# Side-chain swaps in a minibinder against a bacterial glyoxalase

The target was a glyoxalase from Alphaproteobacteria, and the sequence used may represent a single domain of the protein. Its binding site consisted of a surface of β-strands and the neighbouring loops.

Target sequence: MRSPPASRVSAIIPCTDIDAAERWWNGLGFFGPAGENPTDYRILSDADGATIHLQPAIAGWLVAGRNPFGVYLSTARVDRLAEAAGNAILGAVKAPRHTEWGMYEFALNGPDDLLVRIGWPSRLLHDEGDDAAQAGMDDISG

Starting minibinder, 90 residues: GYTPKEIKKIVLKEQKDLKNDPDKAGPGASNAYTRAEYLAEDFLEKSEKAEGDEEKKKEVLKDFLEKAKALYVNTGGDEKEFEKVIKLLQ

Predicted starting complex, target first:
């Protein structure tokens, strides 16, 4: 599919510590343009063009434990990002899991108690990988 | 006493009832329910690993209940109501 997007939405995320927030998002592959972001407003994108904005929070905007918002990143890189996140993944299973709503996903605690979910449609993983057939071939090689 | 799975059900019901109560729920109550679900997974795993070690099982339960209480109170729950749940389960 090569259609250009008609519209895009980017989250503008208030942060109590914008530098720490940027470093956290860098760990998910989100980076500013080469050279410059303004010191008090950051625009970060991943390799696939997903984009978020970071801004400083004003006192009283964010209360610990009460952030009602979340971000969902839909990406084919879900397994790679899960490996990078490691023990930061919420729950006992430190890996993505198939859900009843059709996503293969995991969750992280983002900066300022933002709930961040990262996932990919389960059916697209099966279509691309056919894991059952590949598992049999792996046994032969081992 | 209560099994770990029964404890999970009781604790998650408290947060679920809170998030669904428009008069009590504070900001983030639904996200807190999601976090409580993950916390309960950790609790079940740690409880299983602690089988045969009663002091470890008590520590695992106490840790779960304190974290679940924080999620509940931070998002509009009455601390005294959750303390009754803690007393019931310990």
């Amino acid at each position: 599919m090569r259609s250009p997007p008609a519209s895009r939405v980017s989250a503008i995320i208030p942060c109590t510590d914008i530098d720490a927030a940027e470093r956290w998002w860098n760990g998910l592959g989100f980076f500013g343009p080469a050279g410059e972001n303004p010191t008090d407003y950051r625009i970060l994108s991943d390799a696939d063009g997903a984009t978020i904005h970071l801004q400083p929070a004003i006192a009283g905007w964010l209360v610990a434990g009460r952030n009602p918002f979340g971000v969902y990143l839909s990406t084919a890189r879900v397994d790679r990002l899960a490996e990078a996140a490691g023990n930061a993944i919420l729950g006992a299973v430190k890996a993505p899991r198939h859900t009843e709503w059709g996503m293969y996903e995991f969750a992280l605690n983002g900066p300022d108690d933002l709930l961040v979910r990262i996932g990919w449609p389960s059916r697209l993983l099966h279509d691309e990988g056919d894991d059952a057939a590949q598992a049999g071939m792996d046994d032969i090689s081992g | 006493g209560y099994t770990p799975k029964e404890i999970k059900k009781i604790v998650l019901k408290e947060q679920k009832d809170l998030k669904n109560d428009p008069d009590k729920a504070g900001p983030g109550a639904s996200n807190a329910y999601t976090r409580a679900e993950y916390l309960a997974e950790d609790f079940l795993e740690k409880s299983e690993k602690a089988e045969g070690d009663e002091e470890k099982k008590k520590e695992v339960l106490k840790d779960f209940l304190e974290k679940a209480k924080a999620l509940y109170v931070n998002t509009g729950g009455d601390e005294k109501e959750f303390e009754k749940v803690i007393k019931l389960l310990q």

The target's strands contributed residues including R97, A107, N109 and L115, and its loops included the stretches around R66 and G91. The starting binder met this surface mainly through its second helix, with additional contacts from the preceding loop and the third helix.

All structures and binding outcomes described here came from computational prediction, and none was measured in a laboratory. At each step, a script made one swap in the incumbent, the best design up to that point.

## 1. P to N at position 27

Swapping P to N at position 27, in the binder's loop, made predicted binding weaker. The proline had rested against target R66 and P68, whereas the asparagine variant could not be placed reliably. Proline offers a nonpolar ring and restrains the backbone, and either property may have been missed. The starting design remained the incumbent.

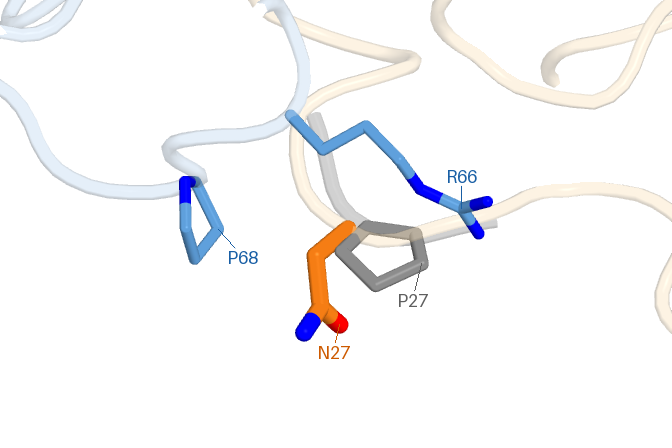
P to N at position 27, with the old side chain in gray, the new one in orange, and target R66 and P68 in blue. In every panel, a dashed line is a polar contact in that particular model; the discussion ignores those that don't recur across predictions.

## 2. G to D at position 28

Predicted binding was far weaker after G to D at position 28, and the swap was dropped. This loop glycine had only grazed target R66, N67 and P68. No dependable complex emerged with aspartate, possibly because the closely opposed loops left no room for a side chain.

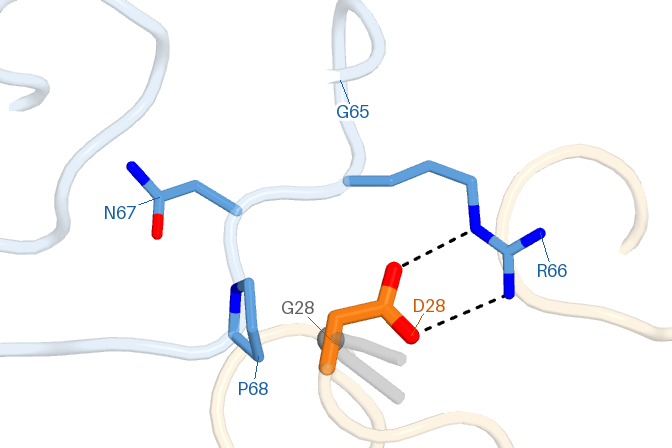
G to D at position 28, shown with target G65, R66, N67 and P68.

## 3. N to R at position 31

With N to R at position 31, in helix 2, predicted binding became much weaker. The asparagine had hydrogen-bonded to the target backbone at N67, P68 and F69 while lying against L115. The variant's placement was uncertain, but arginine was probably too long to reproduce that close polar fit. N31 was kept.

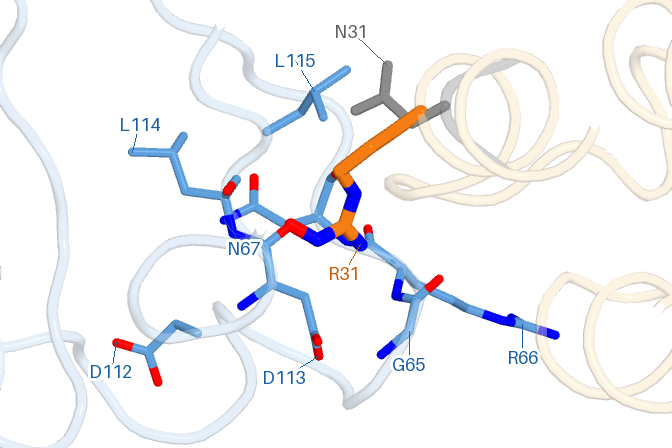
N to R at position 31, beside target G65 to N67 and D112 to L115.

## 4. Y to E at position 38

The swap of Y to E at position 38 gave far weaker predicted binding and was discarded. From helix 2, the tyrosine had covered target L90, G91 and A107, a largely nonpolar patch. The glutamate variant had no well-defined binding mode, consistent with the cost of putting a charge where an aromatic ring had been.

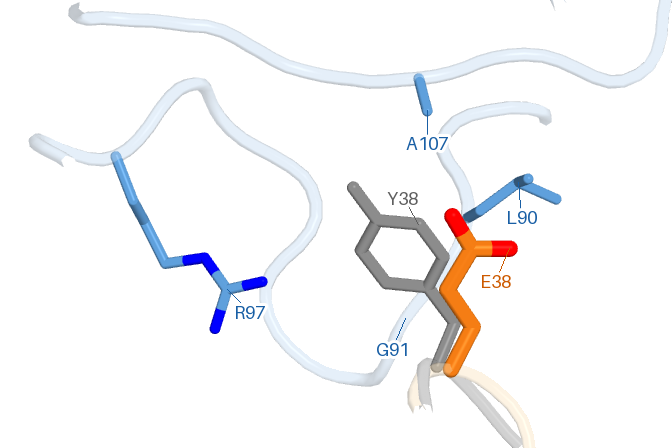
Y to E at position 38, overlaid on the earlier design's pose, with target L90, G91, R97 and A107.

## 5. G to F at position 28

Changing G to F at position 28 left predicted binding much weaker. Glycine had sat lightly against target R66 to P68, and the phenylalanine variant could not be positioned with confidence. Since an aromatic residue fared as poorly as an acidic one, space or backbone geometry seemed a likelier cause than charge. Glycine stayed.

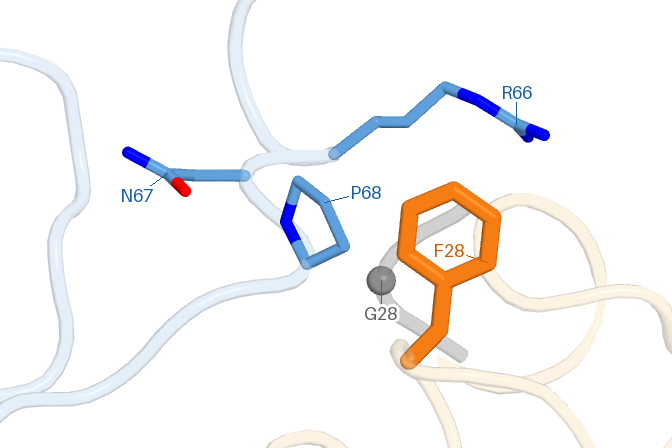
G to F at position 28, next to target R66, N67 and P68.

## 6. G to L at position 26

Swapping G to L at position 26 made predicted binding stronger. This loop glycine had made no consistent target contact, and the leucine only brushed target R66. Elsewhere, binder N74 gained hydrogen bonds to the backbone of target A64 and G65. The benefit may therefore have been indirect, through a less flexible loop or a small shift in how the binder sat. The L26 variant became the incumbent.

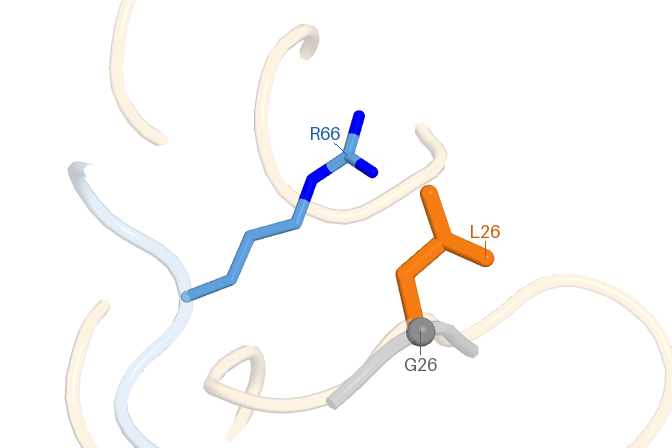
G to L at position 26, shown with target R66.

## 7. G to T at position 28

Far weaker predicted binding followed G to T at position 28, so the incumbent stood. Glycine's glancing approach to target R66, N67 and P68 gave way to an unresolved arrangement. Even a modest, uncharged side chain appeared to be too much here, although threonine's branching could also have disfavored the loop's shape.

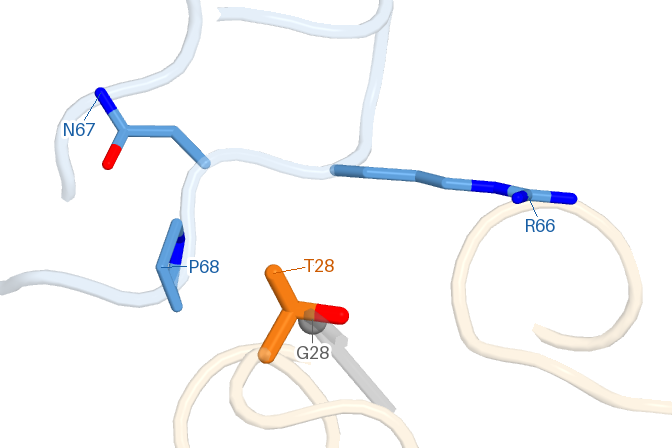
G to T at position 28, alongside target R66, N67 and P68.

## 8. L to Y at position 39

Predicted binding was stronger after L to Y at position 39, in helix 2. Leucine had lacked a stable target contact, whereas tyrosine hydrogen-bonded to target N109, plausibly owing to its longer reach and hydroxyl group. Binder R35 also gained a hydrogen bond to the backbone of target L114, and binder P27 renewed its packing against target R66. Binder N74 lost its bonds to target A64 and G65. Y39 was carried forward with L26.

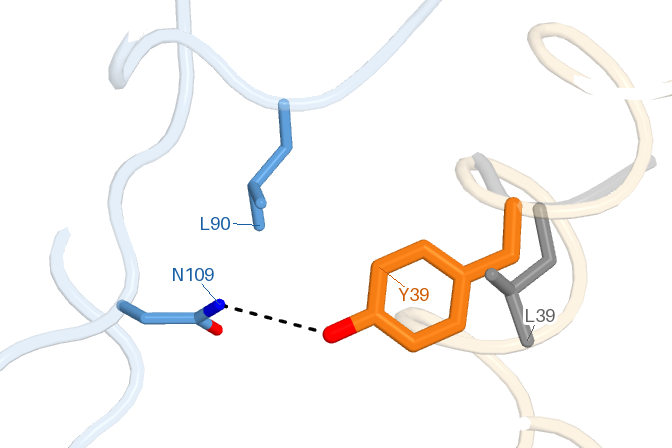
L to Y at position 39, with target L90 and N109.

## 9. T to N at position 75

The swap of T to N at position 75, in helix 3, gave weaker predicted binding. Threonine had scarcely reached target G65, while asparagine hydrogen-bonded to its backbone. Binder N31 also gained packing against target P68, but binder P27 lost its contact with target R66. These mixed changes did not clearly explain the decline, and T75 was retained.

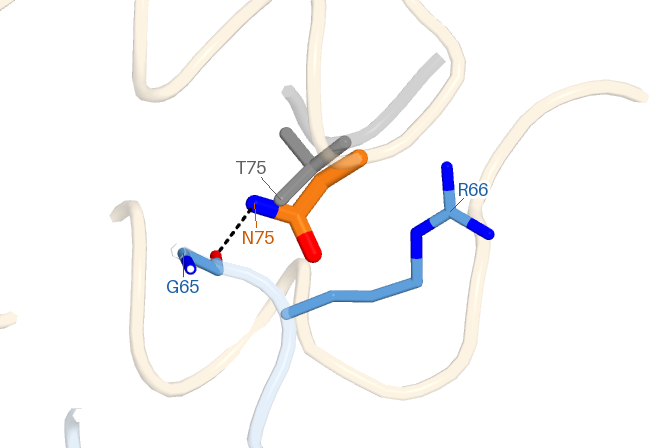
T to N at position 75, near target G65 and R66.

## 10. G to F at position 28

Made in the incumbent carrying L26 and Y39, G to F at position 28 again left predicted binding far weaker. Glycine had skimmed target G65 through P68, and the variant once more lacked a reliable placement. The swaps accepted in the meantime had apparently made no room for a ring, and glycine was kept.

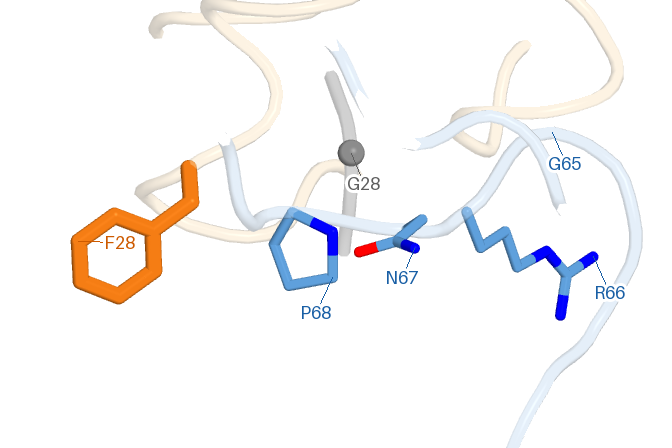
G to F at position 28, overlaid on the earlier design's pose, with target G65 through P68.

## 11. R to K at position 35

With R to K at position 35, in helix 2, predicted binding became weaker. Arginine had hydrogen-bonded to target N109 and to the backbone of D113 and L114, while resting on L115. Lysine preserved most of this and added packing against N109, but lost the bond to L114. As both are positively charged, arginine's advantage probably lay in the wider spread of donors on its guanidinium group. R35 stayed.

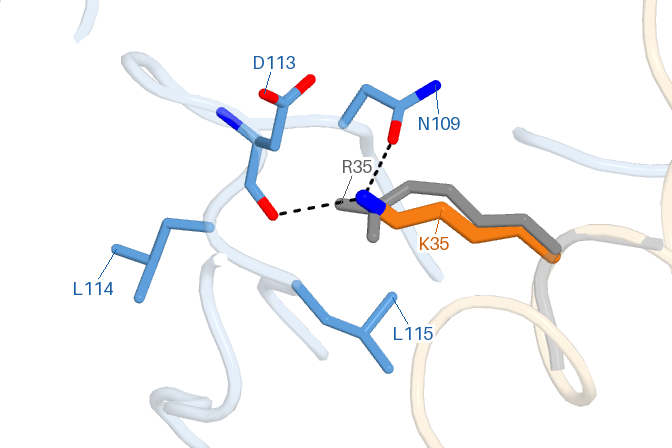
R to K at position 35, among target N109, D113, L114 and L115.

## 12. N to L at position 31

Changing N to L at position 31 produced much weaker predicted binding, and the swap was rejected. In the incumbent, asparagine bonded to the backbone of target N67 and F69 and lay against L115. The leucine variant found no convincing position. Leucine is similar in size but has no side-chain hydrogen-bonding groups, which suggested that polarity mattered here.

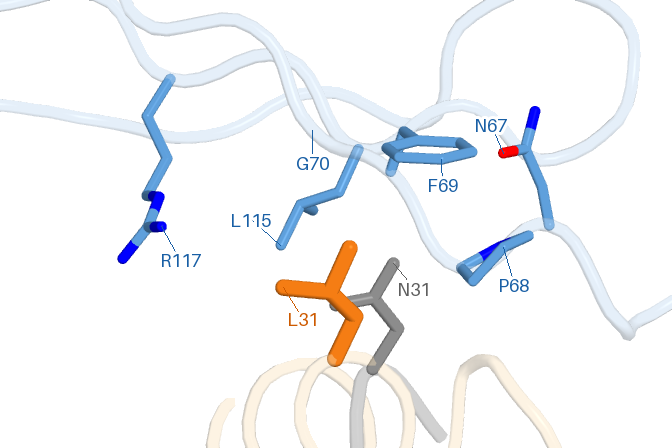
L in place of N at position 31, with target N67 to G70, L115 and R117.

## 13. Y to L at position 38

Predicted binding was weaker with Y to L at position 38. Leucine maintained the tyrosine's contacts with target L90 and G91 but no longer reached A107. A smaller nonpolar side chain seemed to suit the chemistry of this patch without covering enough of it. The incumbent kept Y38.

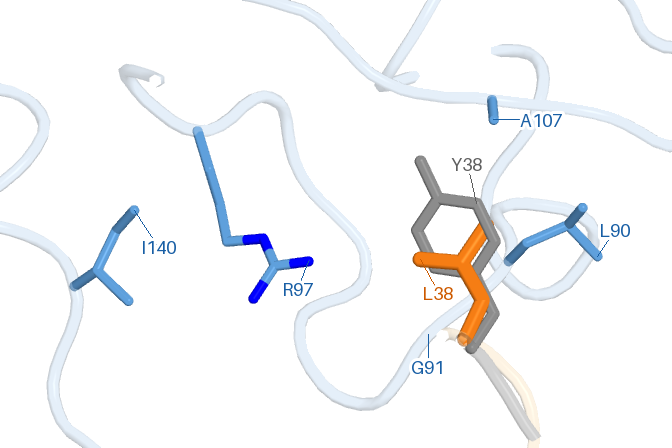
Y to L at position 38, shown with target L90, G91, R97 and A107.

## 14. D to E at position 42

The swap of D to E at position 42, in helix 2, gave stronger predicted binding. Aspartate had lain against target G91 and hydrogen-bonded to the backbone of A92. Glutamate kept the G91 packing, bonded to the G91 backbone instead, and formed a salt bridge with target K94. Its extra methylene probably brought the same negative charge within reach of the lysine. E42 joined L26 and Y39 in the incumbent.

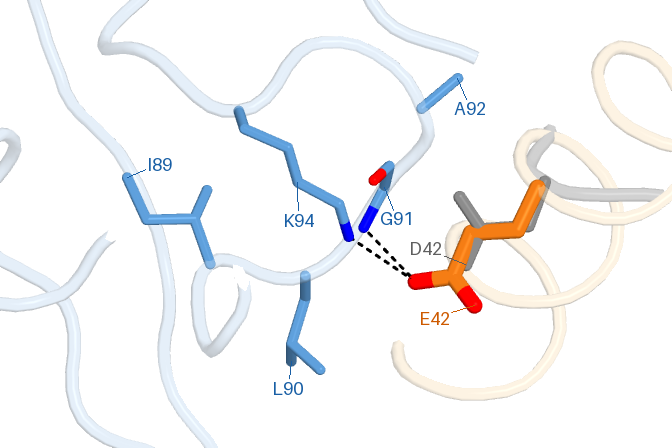
D to E at position 42, beside target I89 to A92 and K94.

## 15. E to M at position 41

Swapping E to M at position 41, also in helix 2, made predicted binding far weaker. Glutamate had formed a salt bridge with target R97 and a hydrogen bond to the backbone of A92, whereas methionine made only marginal contact with A92. The loss of the carboxylate was the likely cause, and E41 was retained.

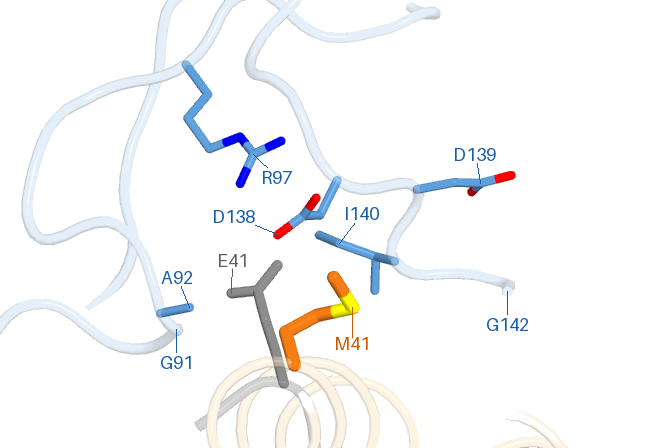
E to M at position 41, with target residues including G91, A92 and R97.

## 16. Y to M at position 38

After Y to M at position 38, predicted binding was much weaker, and the swap was set aside. Methionine still met target L90 and A107 but lost the tyrosine's contact with G91. Like leucine, it covered only part of the patch, suggesting that a broad ring was needed to span it. The contacts alone did not establish why methionine cost more than leucine.

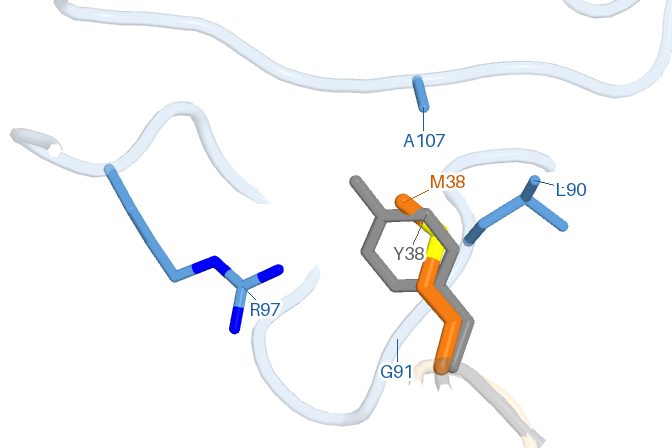
Y to M at position 38, alongside target L90, G91, R97 and A107.

## 17. E to Q at position 45

Changing E to Q at position 45, further along helix 2, left predicted binding essentially unchanged. Both residues leaned on target A92, and glutamine added a hydrogen bond to its backbone. Neither the charge nor the extra bond appeared decisive, perhaps because water competed for these polar groups. E45 remained in the incumbent.

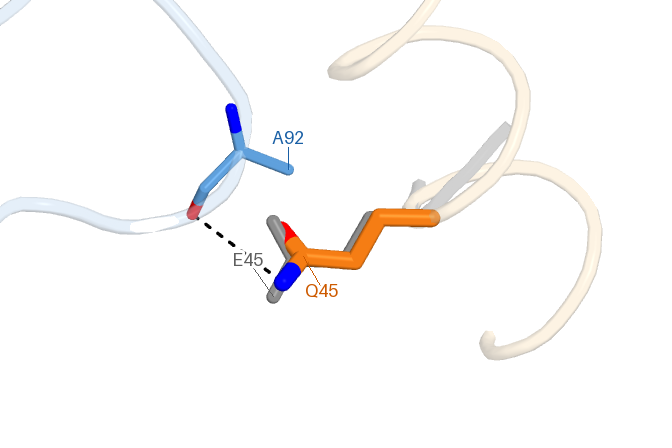
E to Q at position 45, next to target A92.

## 18. N to I at position 31

Predicted binding became far weaker with N to I at position 31. Isoleucine fitted against target P68, F69 and L115, but the asparagine's hydrogen bonds to the N67 and F69 backbone were gone. Taken with the arginine and leucine variants, this pointed to a need for a short polar side chain that nonpolar packing could not replace. N31 was kept.

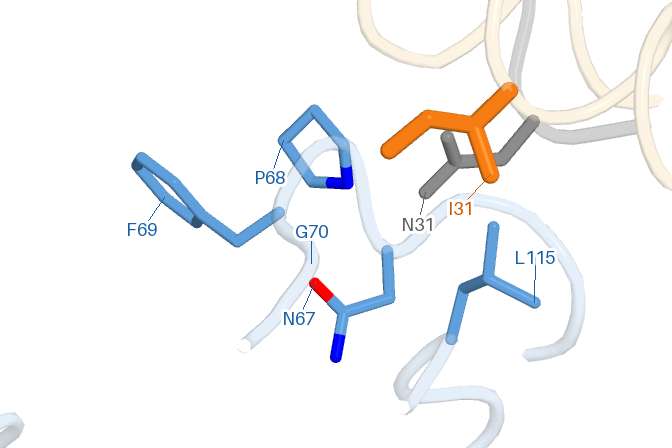
N to I at position 31, shown with target N67 to G70 and L115.

## 19. E to R at position 41

The swap of E to R at position 41 resulted in much weaker predicted binding and was not adopted. Glutamate had engaged target R97 and the A92 backbone, while the arginine variant yielded no trustworthy complex. As with methionine, the acidic partner for R97 was removed, and here repulsion between like charges may have added to the penalty.

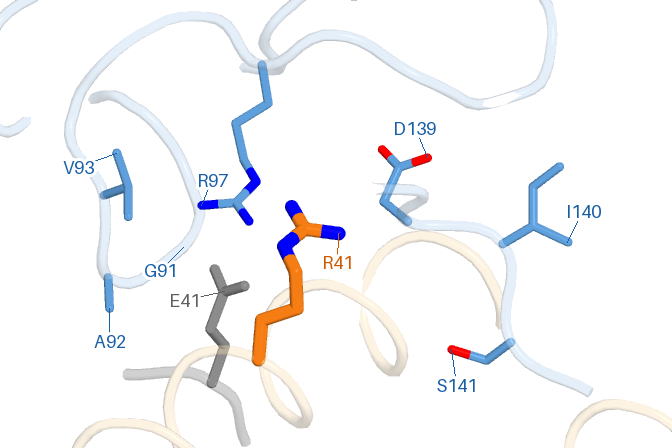
E to R at position 41, with target residues including G91, A92, V93 and R97.

## The resulting design and the target's preferences

The best design in the series combined G to L at position 26, L to Y at position 39 and D to E at position 42. Its predicted binding was far stronger than that of the starting design, and its interface was modelled with confidence.

Final sequence: GYTPKEIKKIVLKEQKDLKNDPDKALPGASNAYTRAEYYAEEFLEKSEKAEGDEEKKKEVLKDFLEKAKALYVNTGGDEKEFEKVIKLLQ

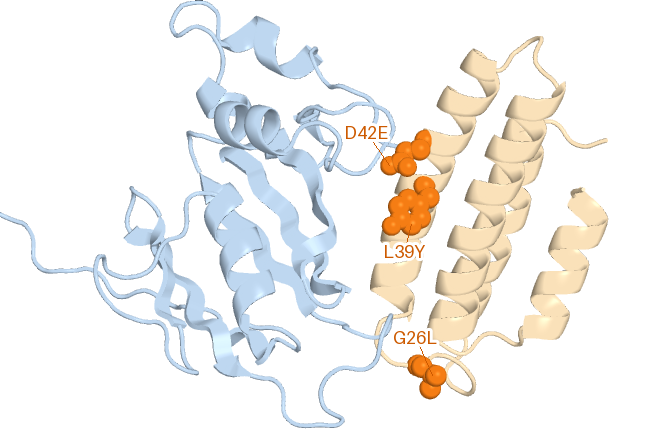
The whole final complex, with the target in pale blue, the binder in pale orange, and side chains that differ from the start as orange spheres.

The predictions favored an interface carried by binder positions 31, 35, 38 and 41 of helix 2. They called for a short amide at 31 to bond with the target backbone at N67 and F69, and an arginine at 35 to engage target N109 and the D113 and L114 backbone. Position 38 was best served by an aromatic ring spanning target L90, G91 and A107, and position 41 by an acid paired with target R97.

Around this core, the predictions favored polar groups with sufficient reach: tyrosine at 39 for target N109 and glutamate at 42 for target K94. In the binder's loop, they preferred leucine at 26, proline at 27 and especially glycine at 28. Position 45 accepted either glutamate or glutamine.

The predictions argued against adding a side chain at 28, using a long or nonpolar residue at 31, substituting lysine at 35, or removing the ring at 38 or the acid at 41. They also cautioned against valuing a hydrogen bond in isolation, since a new one accompanied unchanged predicted binding at position 45 and weaker predicted binding at position 75.